# Mutating a minibinder against molybdopterin synthase

The target was the molybdopterin synthase catalytic subunit from an unclassified Helicobacter.

Target sequence: MKQISPNLYIKEGHISNIDFTNITSKLARELGFGALSTFEGIVRDDKLAGENLDSPKVEALKFQIYEPLFIKWMSEWQEKAKEKGVILALAHSYGVVKVGETSYIASVMSKHRRAVLDLFASFVDDFKANAPIWKFDVVDGKEIYALERSTALKHSGLLK

Starting binder sequence: GYDAVMLKIFLAMLEVRRGVKENGGRERALGTEIITKLFAIRREVKRNPTEAVFERATRETERLAAEMRRALQ

Predicted structure:
């Protein structure tokens, strides 16, 4: 994994859960933190409900990251988290990640569990909505971009 | 320059994606088409990084973003 800013990593291909968890667990222990929660994003074989049963199977996802905005987005989140005594860490794939492989891991750590649990969902939700990462379905050797079906945004990722 | 054009392209992509999501998925097909075109513009800027290409990419990026805004009005 390549570190591109404090606690932010990228890697071509799937993310090693063990490698990332070793880094974040060591950090939490060094800081005297008592709580660490981790979310692992695993690539699924998704077919849209109601589509033609003969539709090609999604083999993988391909991710594209725009690093300058990713660093900026993460830095803004780290500043907000710091005000709550929380440290965030995130690793994300670029390039091709096969079905069943890990494409990202997010960790939220703090002195006590309540600060972690209160921020966890908002951080992950905002990352999925607003991070400068685009994913393409890999189907029959072709890379297909499509916007996901949306739900109306009612709040920022911190409130979702 | 190159970095400024790239930033503009990716900011437009984010605006389109957010616009579709904030409007309950309205114009999802148009948003997909526009983002696909923005990736094509990005590829041209990378392949031929000249001031003429930067200027054209800037204008086209702005046009596509405006097209999306109009569609979501």
């Amino acid at each position: 994994m390549k570190q591109i800013s404090p606690n932010l990593y990228i890697k071509e291909g799937h993310i090693s859960n063990i490698d990332f968890t070793n880094i974040t667990s060591k950090l939490a222990r060094e800081l005297g933190f008592g709580a660490l929660s981790t979310f692992e994003g695993i690539v699924r074989d998704d077919k849209l409900a109601g589509e033609n049963l003969d539709s090609p199977k999604v083999e993988a996802l391909k991710f594209q990251i725009y690093e300058p905005l990713f660093i900026k987005w993460m830095s803004e989140w780290q500043e907000k988290a710091k005000e709550k005594g929380v440290i965030l860490a995130l690793a994300h794939s670029y390039g091709v990640v096969k079905v069943g492989e890990t494409s990202y891991i997010a960790s939220v750590m703090s002195k006590h569990r309540r600060a972690v649990l209160d921020l966890f969902a908002s951080f992950v939700d905002d990352f999925k909505a607003n991070a400068p990462i685009w994913k393409f379905d890999v189907v029959d050797g072709k890379e297909i971009y499509a916007l996901e079906r949306s739900t109306a945004l009612k709040h920022s990722g911190l409130l979702k | 320059g190159y970095d400024a054009v790239m930033l503009k392209i990716f900011l437009a992509m984010l605006e389109v994606r957010r616009g579709v999501k904030e409007n309950g998925g309205r114009e999802r097909a148009l948003g997909t088409e526009i983002i696909t075109k923005l990736f094509a513009i990005r590829r041209e800027v990378k392949r031929n990084p000249t001031e003429a290409v930067f200027e054209r990419a800037t204008r086209e990026t702005e046009r596509l973003a405006a097209e999306m805004r109009r569609a979501l009005q």

All structures were generated by a model, and the effects on binding were predicted from them rather than measured.

## Met6→Gln + Lys21→Gly

In the presence of Met6→Gln + Lys21→Gly, both in the binder's first helix, predicted binding appeared greatly diminished relative to the baseline, the best design so far, which remained the starting sequence.

Gln6 still lay against the target's Tyr66, but Gly21 lost lysine's faint contacts with target Ala129, Ser150 and Thr151. The binder's Arg17 and Arg28 also let go of target Leu147 and Arg149, respectively. Glycine tends to destabilize helices, although either mutation could have been responsible.

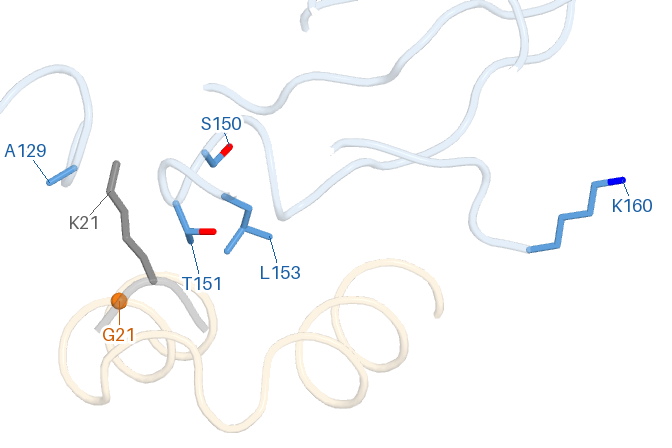
Lys21→Gly, with the old side chain in gray, the new residue in orange and target residues, including Ala129, Ser150 and Thr151, in blue. Here and below, any dashes link polar atoms that lie close in one sampled model; the text counts only contacts that most of the models share.

## Lys21→Arg

In the Lys21→Arg variant, the binder's modelled hold on the target was stronger, and this mutant became the baseline.

Where lysine had only grazed the surface, arginine rested on the target's Ala129 and hydrogen-bonded to both that residue's backbone and Asn130. The charge was unchanged, so the gain probably came from the guanidinium group, which reaches farther and can donate hydrogen bonds in several directions.

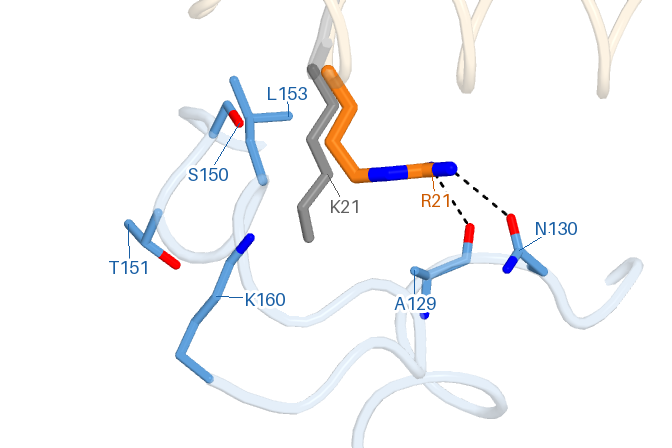
Lys21→Arg near target Ala129, Asn130, Ser150 and Thr151.

## Ala29→Asp

For Ala29→Asp, the model expected binding to fall sharply, and the baseline was kept.

Neither residue at this position in the binder's second helix made steady contact with the target. Aspartate generally favors helices less than alanine does, but the contacts left the loss unexplained.

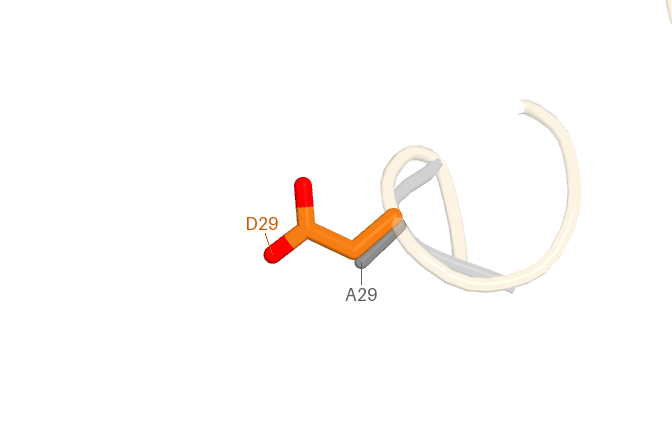
Ala29→Asp, with no target residue near enough to draw.

## Arg21→Leu

With Arg21→Leu present, computed binding appeared much diminished, so arginine stayed.

Leucine still touched the target's Ala129 but could form none of arginine's hydrogen bonds. Farther away, the binder's Arg17 gained contact with target Trp134, while its Arg28 and Thr32 lost their hydrogen bonds to the backbone of target Leu147. The comparison suggested that Arg21 contributed through its polar tip, and that nonpolar contact alone was insufficient.

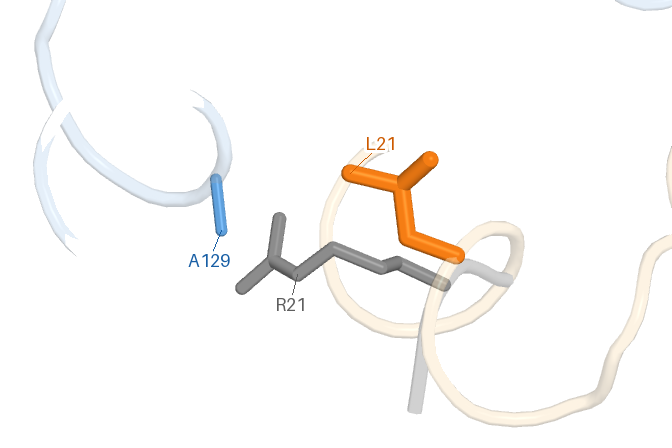
Arg21→Leu beside target Ala129, with the old binder laid onto the new pose.

## Glu51→Pro

In the Glu51→Pro variant, the predicted hold was essentially unchanged, and the mutation was not carried forward.

Position 51, in the binder's third helix, had no steady target contact before or after. Proline often disrupts helices, but this site, close to the start of one, apparently tolerated it.

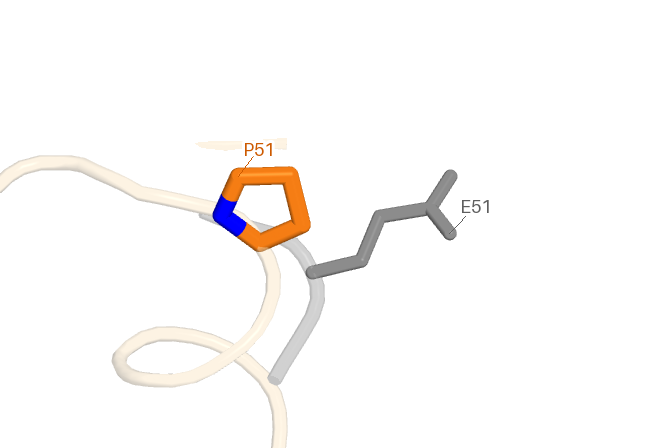
Glu51→Pro, with no target residue within drawing range.

## Glu22→Asp + Ile35→Val

For Glu22→Asp + Ile35→Val, the model expected binding to fall, and the baseline stood.

Position 22, in the first helix, had no lasting target contact with either acid. On the second helix, Ile35 had touched the target's Tyr145 and Leu147, whereas valine, one carbon smaller, reached only Tyr145. That lost hydrophobic contact was a plausible cause, though the two mutations were not separated.

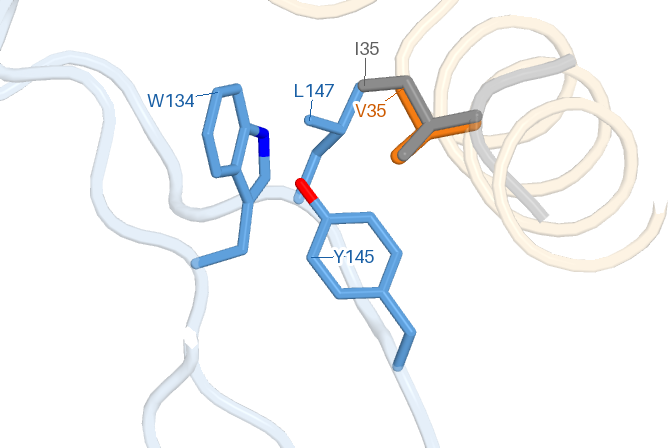
Ile35→Val among target Trp134, Tyr145 and Leu147.

## Asp3→Val + Leu14→Thr

In the presence of Asp3→Val + Leu14→Thr, modelled binding appeared severely diminished, and neither mutation was kept.

The binder docked differently. Leu14, in the first helix, had covered the target's Pro132 and Trp134; Thr14 instead hydrogen-bonded to target Gln64 and Trp134. Binder position 3 moved from skimming target Tyr66 to lying against Leu147. A small polar residue may have suited the proline and tryptophan rings poorly, or the new valine may have encouraged the rearrangement. Either way, new hydrogen bonds did not guarantee a better prediction.

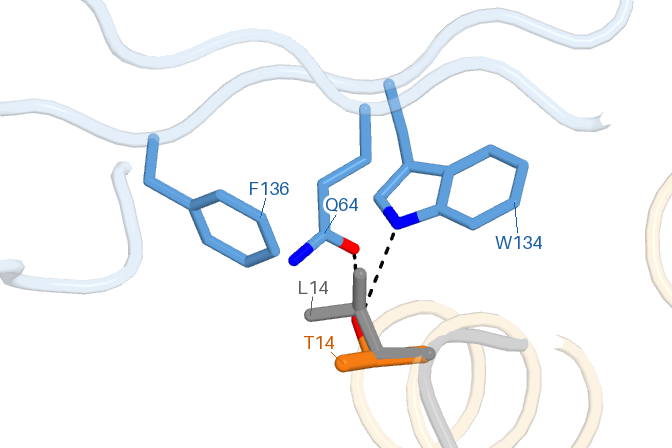
Leu14→Thr near target Gln64, Trp134 and Phe136, with the old binder superimposed on the new pose.

## Arg28→Val + Ile35→Met

In the Arg28→Val + Ile35→Met variant, the computed hold was far weaker, leaving the baseline in place.

Both sites lay in the second helix. Arg28 had hydrogen-bonded to the backbone of the target's Leu147 and leaned on Leu147 and Arg149. Valine touched Leu147 and Glu148 without that bond, and Met35 kept target Tyr145 but lost Leu147.

The binder's Thr32 and Leu7 also lost hydrogen bonds, to target Leu147 and Tyr66. New contacts between the first helix and target Ser150 and Thr151 evidently did not compensate for the looser grip around Leu147.

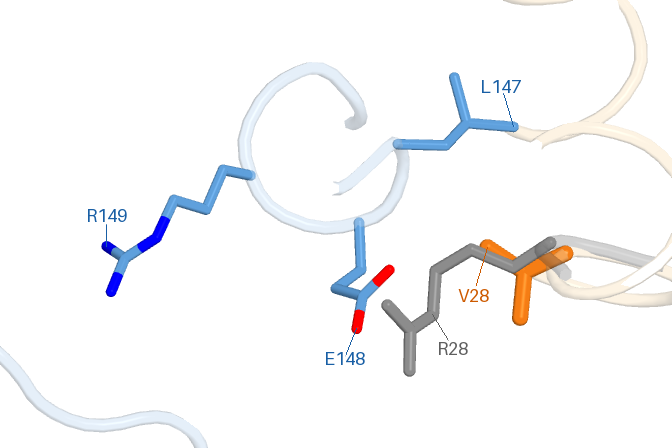
Arg28→Val beside target Leu147, Glu148 and Arg149.

## Arg17→Trp

For Arg17→Trp, the model expected binding to fall steeply, and the mutant was discarded.

From the first helix, Arg17 had hydrogen-bonded to the backbone of target Ala129, Ala131 and Ile133 while resting against Leu147. With tryptophan, the binder could not be placed reliably. Backbone carbonyls are hydrogen-bond acceptors, and a bulky, rigid indole probably could not serve this cluster as arginine had.

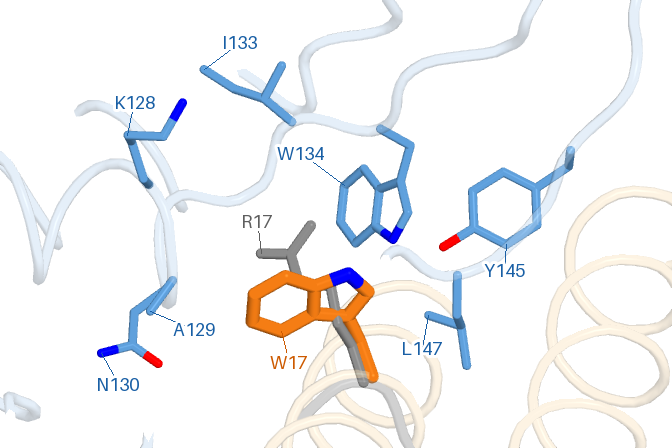
Arg17→Trp, laid onto the earlier pose, near target residues including Ala129, Ile133, Trp134 and Leu147.

## Gly24→Ala

With Gly24→Ala present, predicted binding appeared strongly diminished, so glycine was retained.

Gly24, in the loop between the binder's first two helices, had only brushed the target's Ser150, yet the mutant yielded no dependable binding pose. Glycine permits backbone angles that alanine disfavors, so the methyl group may have strained the turn that positioned both helices.

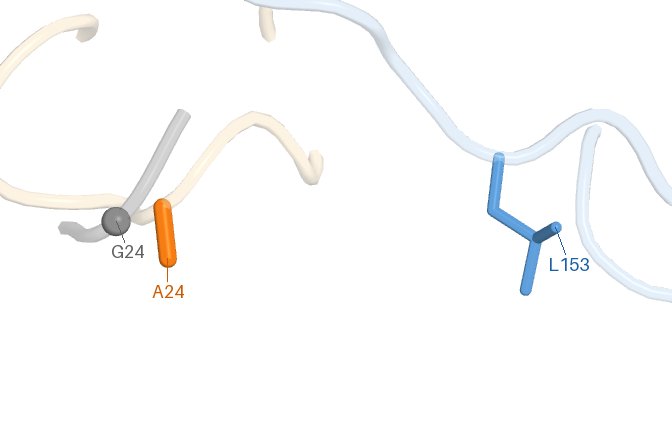
Gly24→Ala near target Leu153.

## Arg18→Lys + Glu22→Gln

In the Arg18→Lys + Glu22→Gln variant, the modelled hold was weaker, and the baseline did not change.

Arg18 had made only fleeting contact with the target's Asn130, and neither new residue on the first helix touched the target steadily. On the second helix, however, Arg28 lost its hydrogen bond to target Leu147, and Ile35 slipped off the same residue. The effect therefore seemed indirect, with no clear cause at the mutated sites.

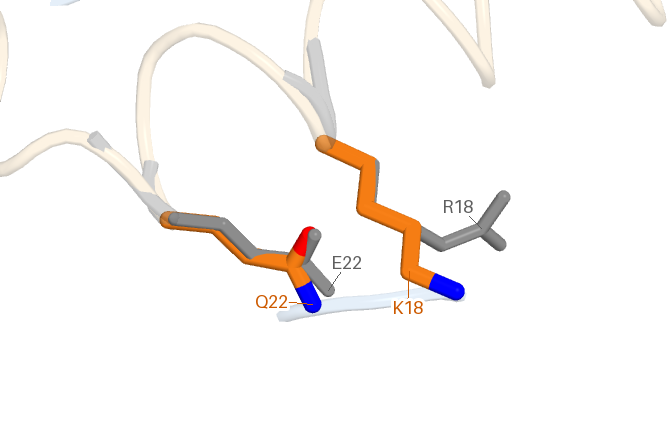
Arg18→Lys + Glu22→Gln, with the old binder laid onto the new pose and no target residue close enough to draw.

## Arg17→Leu + Thr32→Tyr

For Arg17→Leu + Thr32→Tyr, the model expected a large fall in binding, and both mutations were dropped.

No trustworthy pose emerged. Leucine could not reproduce Arg17's hydrogen bonds to the target backbone. Thr32, on the second helix, had nestled against target Tyr145 and Ala146 and hydrogen-bonded to the Leu147 backbone, where tyrosine may have been too large. The result agreed with a need for Arg17 but did not establish the cost of Tyr32.

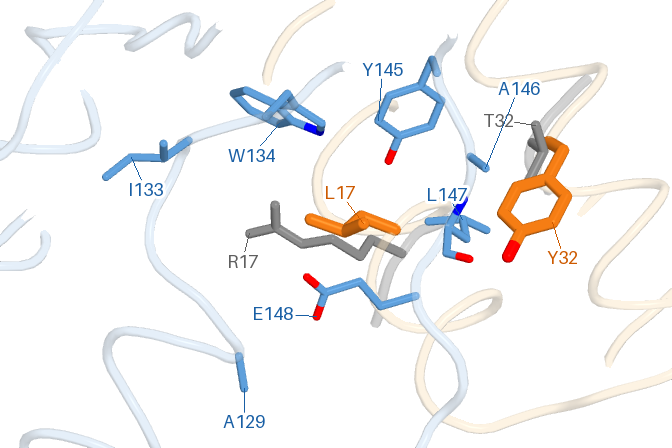
Arg17→Leu + Thr32→Tyr, laid onto the earlier pose, near target residues including Ala129, Ile133, Tyr145 and Leu147.

## Met6→Phe + Asn23→Gly

In the presence of Met6→Phe + Asn23→Gly, computed binding appeared greatly diminished, and the baseline was retained.

In that baseline, Met6 only grazed the target's Tyr66, and Asn23, at the end of the first helix, had no steady target contact. The mutant's placement was uncertain. An aromatic ring might have crowded Tyr66, or glycine might have loosened the helix end.

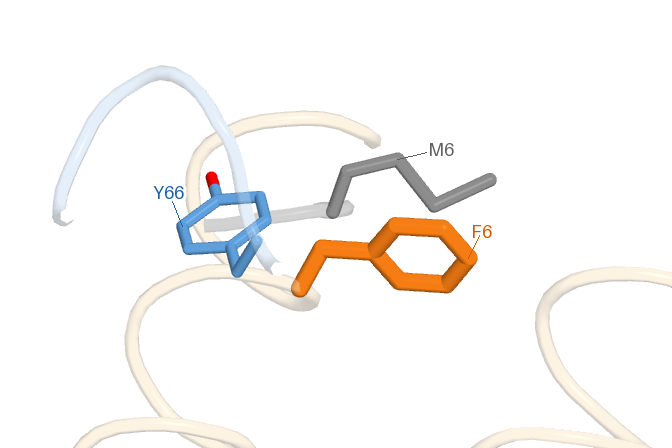
Met6→Phe beside target Tyr66.

## Phe10→Leu

In the Phe10→Leu variant, the predicted hold was much weaker, so the mutation was rejected.

Phe10, in the first helix, had sat against the target's Tyr66 and Trp134. Leucine touched both and added target Leu69, but the pose shifted. The binder's Leu7 and Leu11 lost Leu69, and Leu7 lost its backbone hydrogen bond to Tyr66. Although binder Arg17 and Phe39 gained contacts with target Trp134 and Tyr145, respectively, the displacement of the first helix probably cost more.

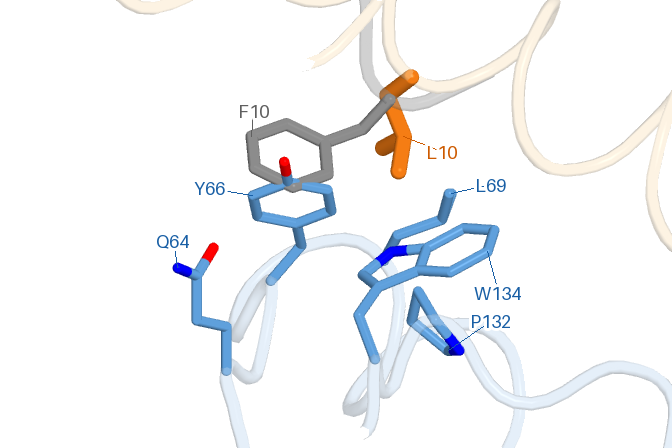
Phe10→Leu among target residues including Tyr66, Leu69 and Trp134.

## Met6→Ile

For Met6→Ile, the model expected binding to rise, and this mutant, which also carried Arg21, became the baseline.

Isoleucine turned methionine's glancing touch on the target's Tyr66 into steady contact. Its branched, less flexible side chain plausibly presented a better-defined nonpolar surface to the ring.

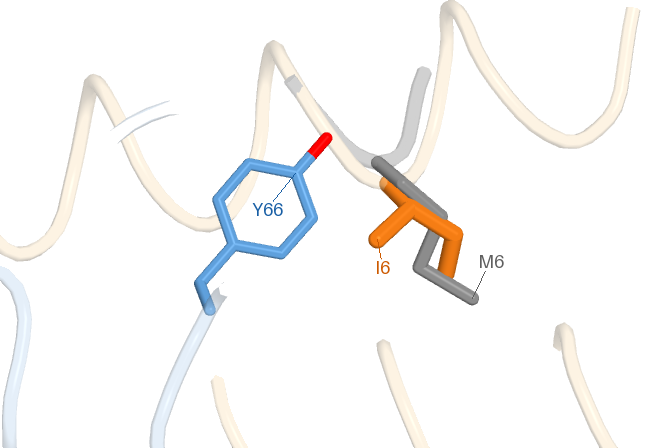
Met6→Ile beside target Tyr66.

## Met13→Lys + Phe39→Met

With Met13→Lys + Phe39→Met present, modelled binding appeared sharply diminished, and neither mutation went forward.

Met13 on the first helix and Phe39 on the second had both covered the target's Trp134, with Phe39 also reaching target Phe136. The mutant could not be positioned with confidence. Adding a charge and removing a ring at this aromatic patch could each have been costly.

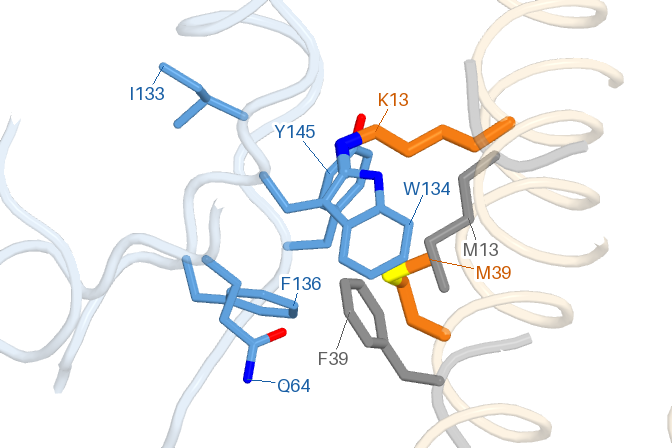
Met13→Lys + Phe39→Met near target residues including Trp134, Phe136 and Tyr145.

## Phe10→Asn + Ala29→Asp

In the Phe10→Asn + Ala29→Asp variant, the computed hold was stronger, and both mutations entered the baseline.

Asn10 kept contact with the target's Tyr66 but gave up Trp134, and Asp29 again had no steady target contact. Meanwhile the binder's Arg17 and Ile35 gained target Trp134, and Thr32 gained target Ala146. A smaller residue at position 10 may have let these neighbors settle closer, although leucine had shown that shrinking it was not sufficient.

Ala29→Asp had fared far worse without Asn10 and Ile6, so its effect may have depended on context. Asn10 was never tried alone, and the gain could be credited only to the pair.

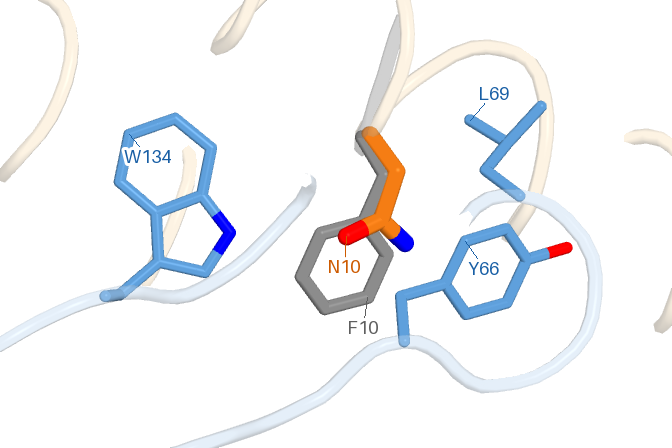
Phe10→Asn near target Tyr66, Leu69 and Trp134.

## The resulting design

The best design overall carried Met6→Ile + Phe10→Asn + Lys21→Arg + Ala29→Asp. It was predicted to bind far better than the starting sequence, with a confidently modelled interface.

Final binder sequence: GYDAVILKINLAMLEVRRGVRENGGRERDLGTEIITKLFAIRREVKRNPTEAVFERATRETERLAAEMRRALQ

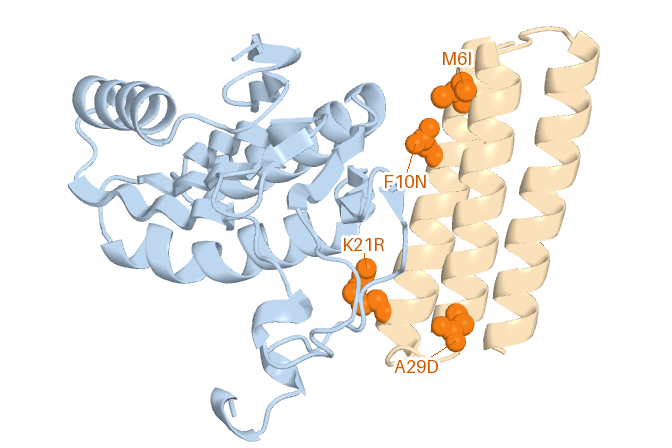
The final complex, with the target in pale blue, the binder in pale orange and the side chains that differ from the start as orange spheres.

## What the target wanted from a binder

The predictions favored hydrogen-bond donors facing the target's exposed backbone. The binder's Arg17 served target Ala129, Ala131 and Ile133, and its Arg21 served Ala129 and the neighboring Asn130; single hydrophobic replacements at either site fared badly. Binder Arg28 and Thr32 bonded to the backbone of target Leu147, though they were changed only alongside other residues.

Around these anchors, the models favored well-fitted nonpolar side chains. Binder Ile6, Leu7 and Leu11 covered the target's Tyr66 and Leu69. Binder Met13, Leu14, Ile35 and Phe39 surrounded target Trp134, with Ile35 also reaching Tyr145 and Leu147. Binder position 10 did not need a ring, since asparagine was favored there in the company of Asp29.

The predictions argued against leucine at binder position 10, alanine in place of the loop's Gly24, and Asp29 introduced alone. More tentatively, since the evidence came from paired mutations, they disfavored polar replacements at binder positions 13 and 14, and changes that loosened contact with the target's Leu147.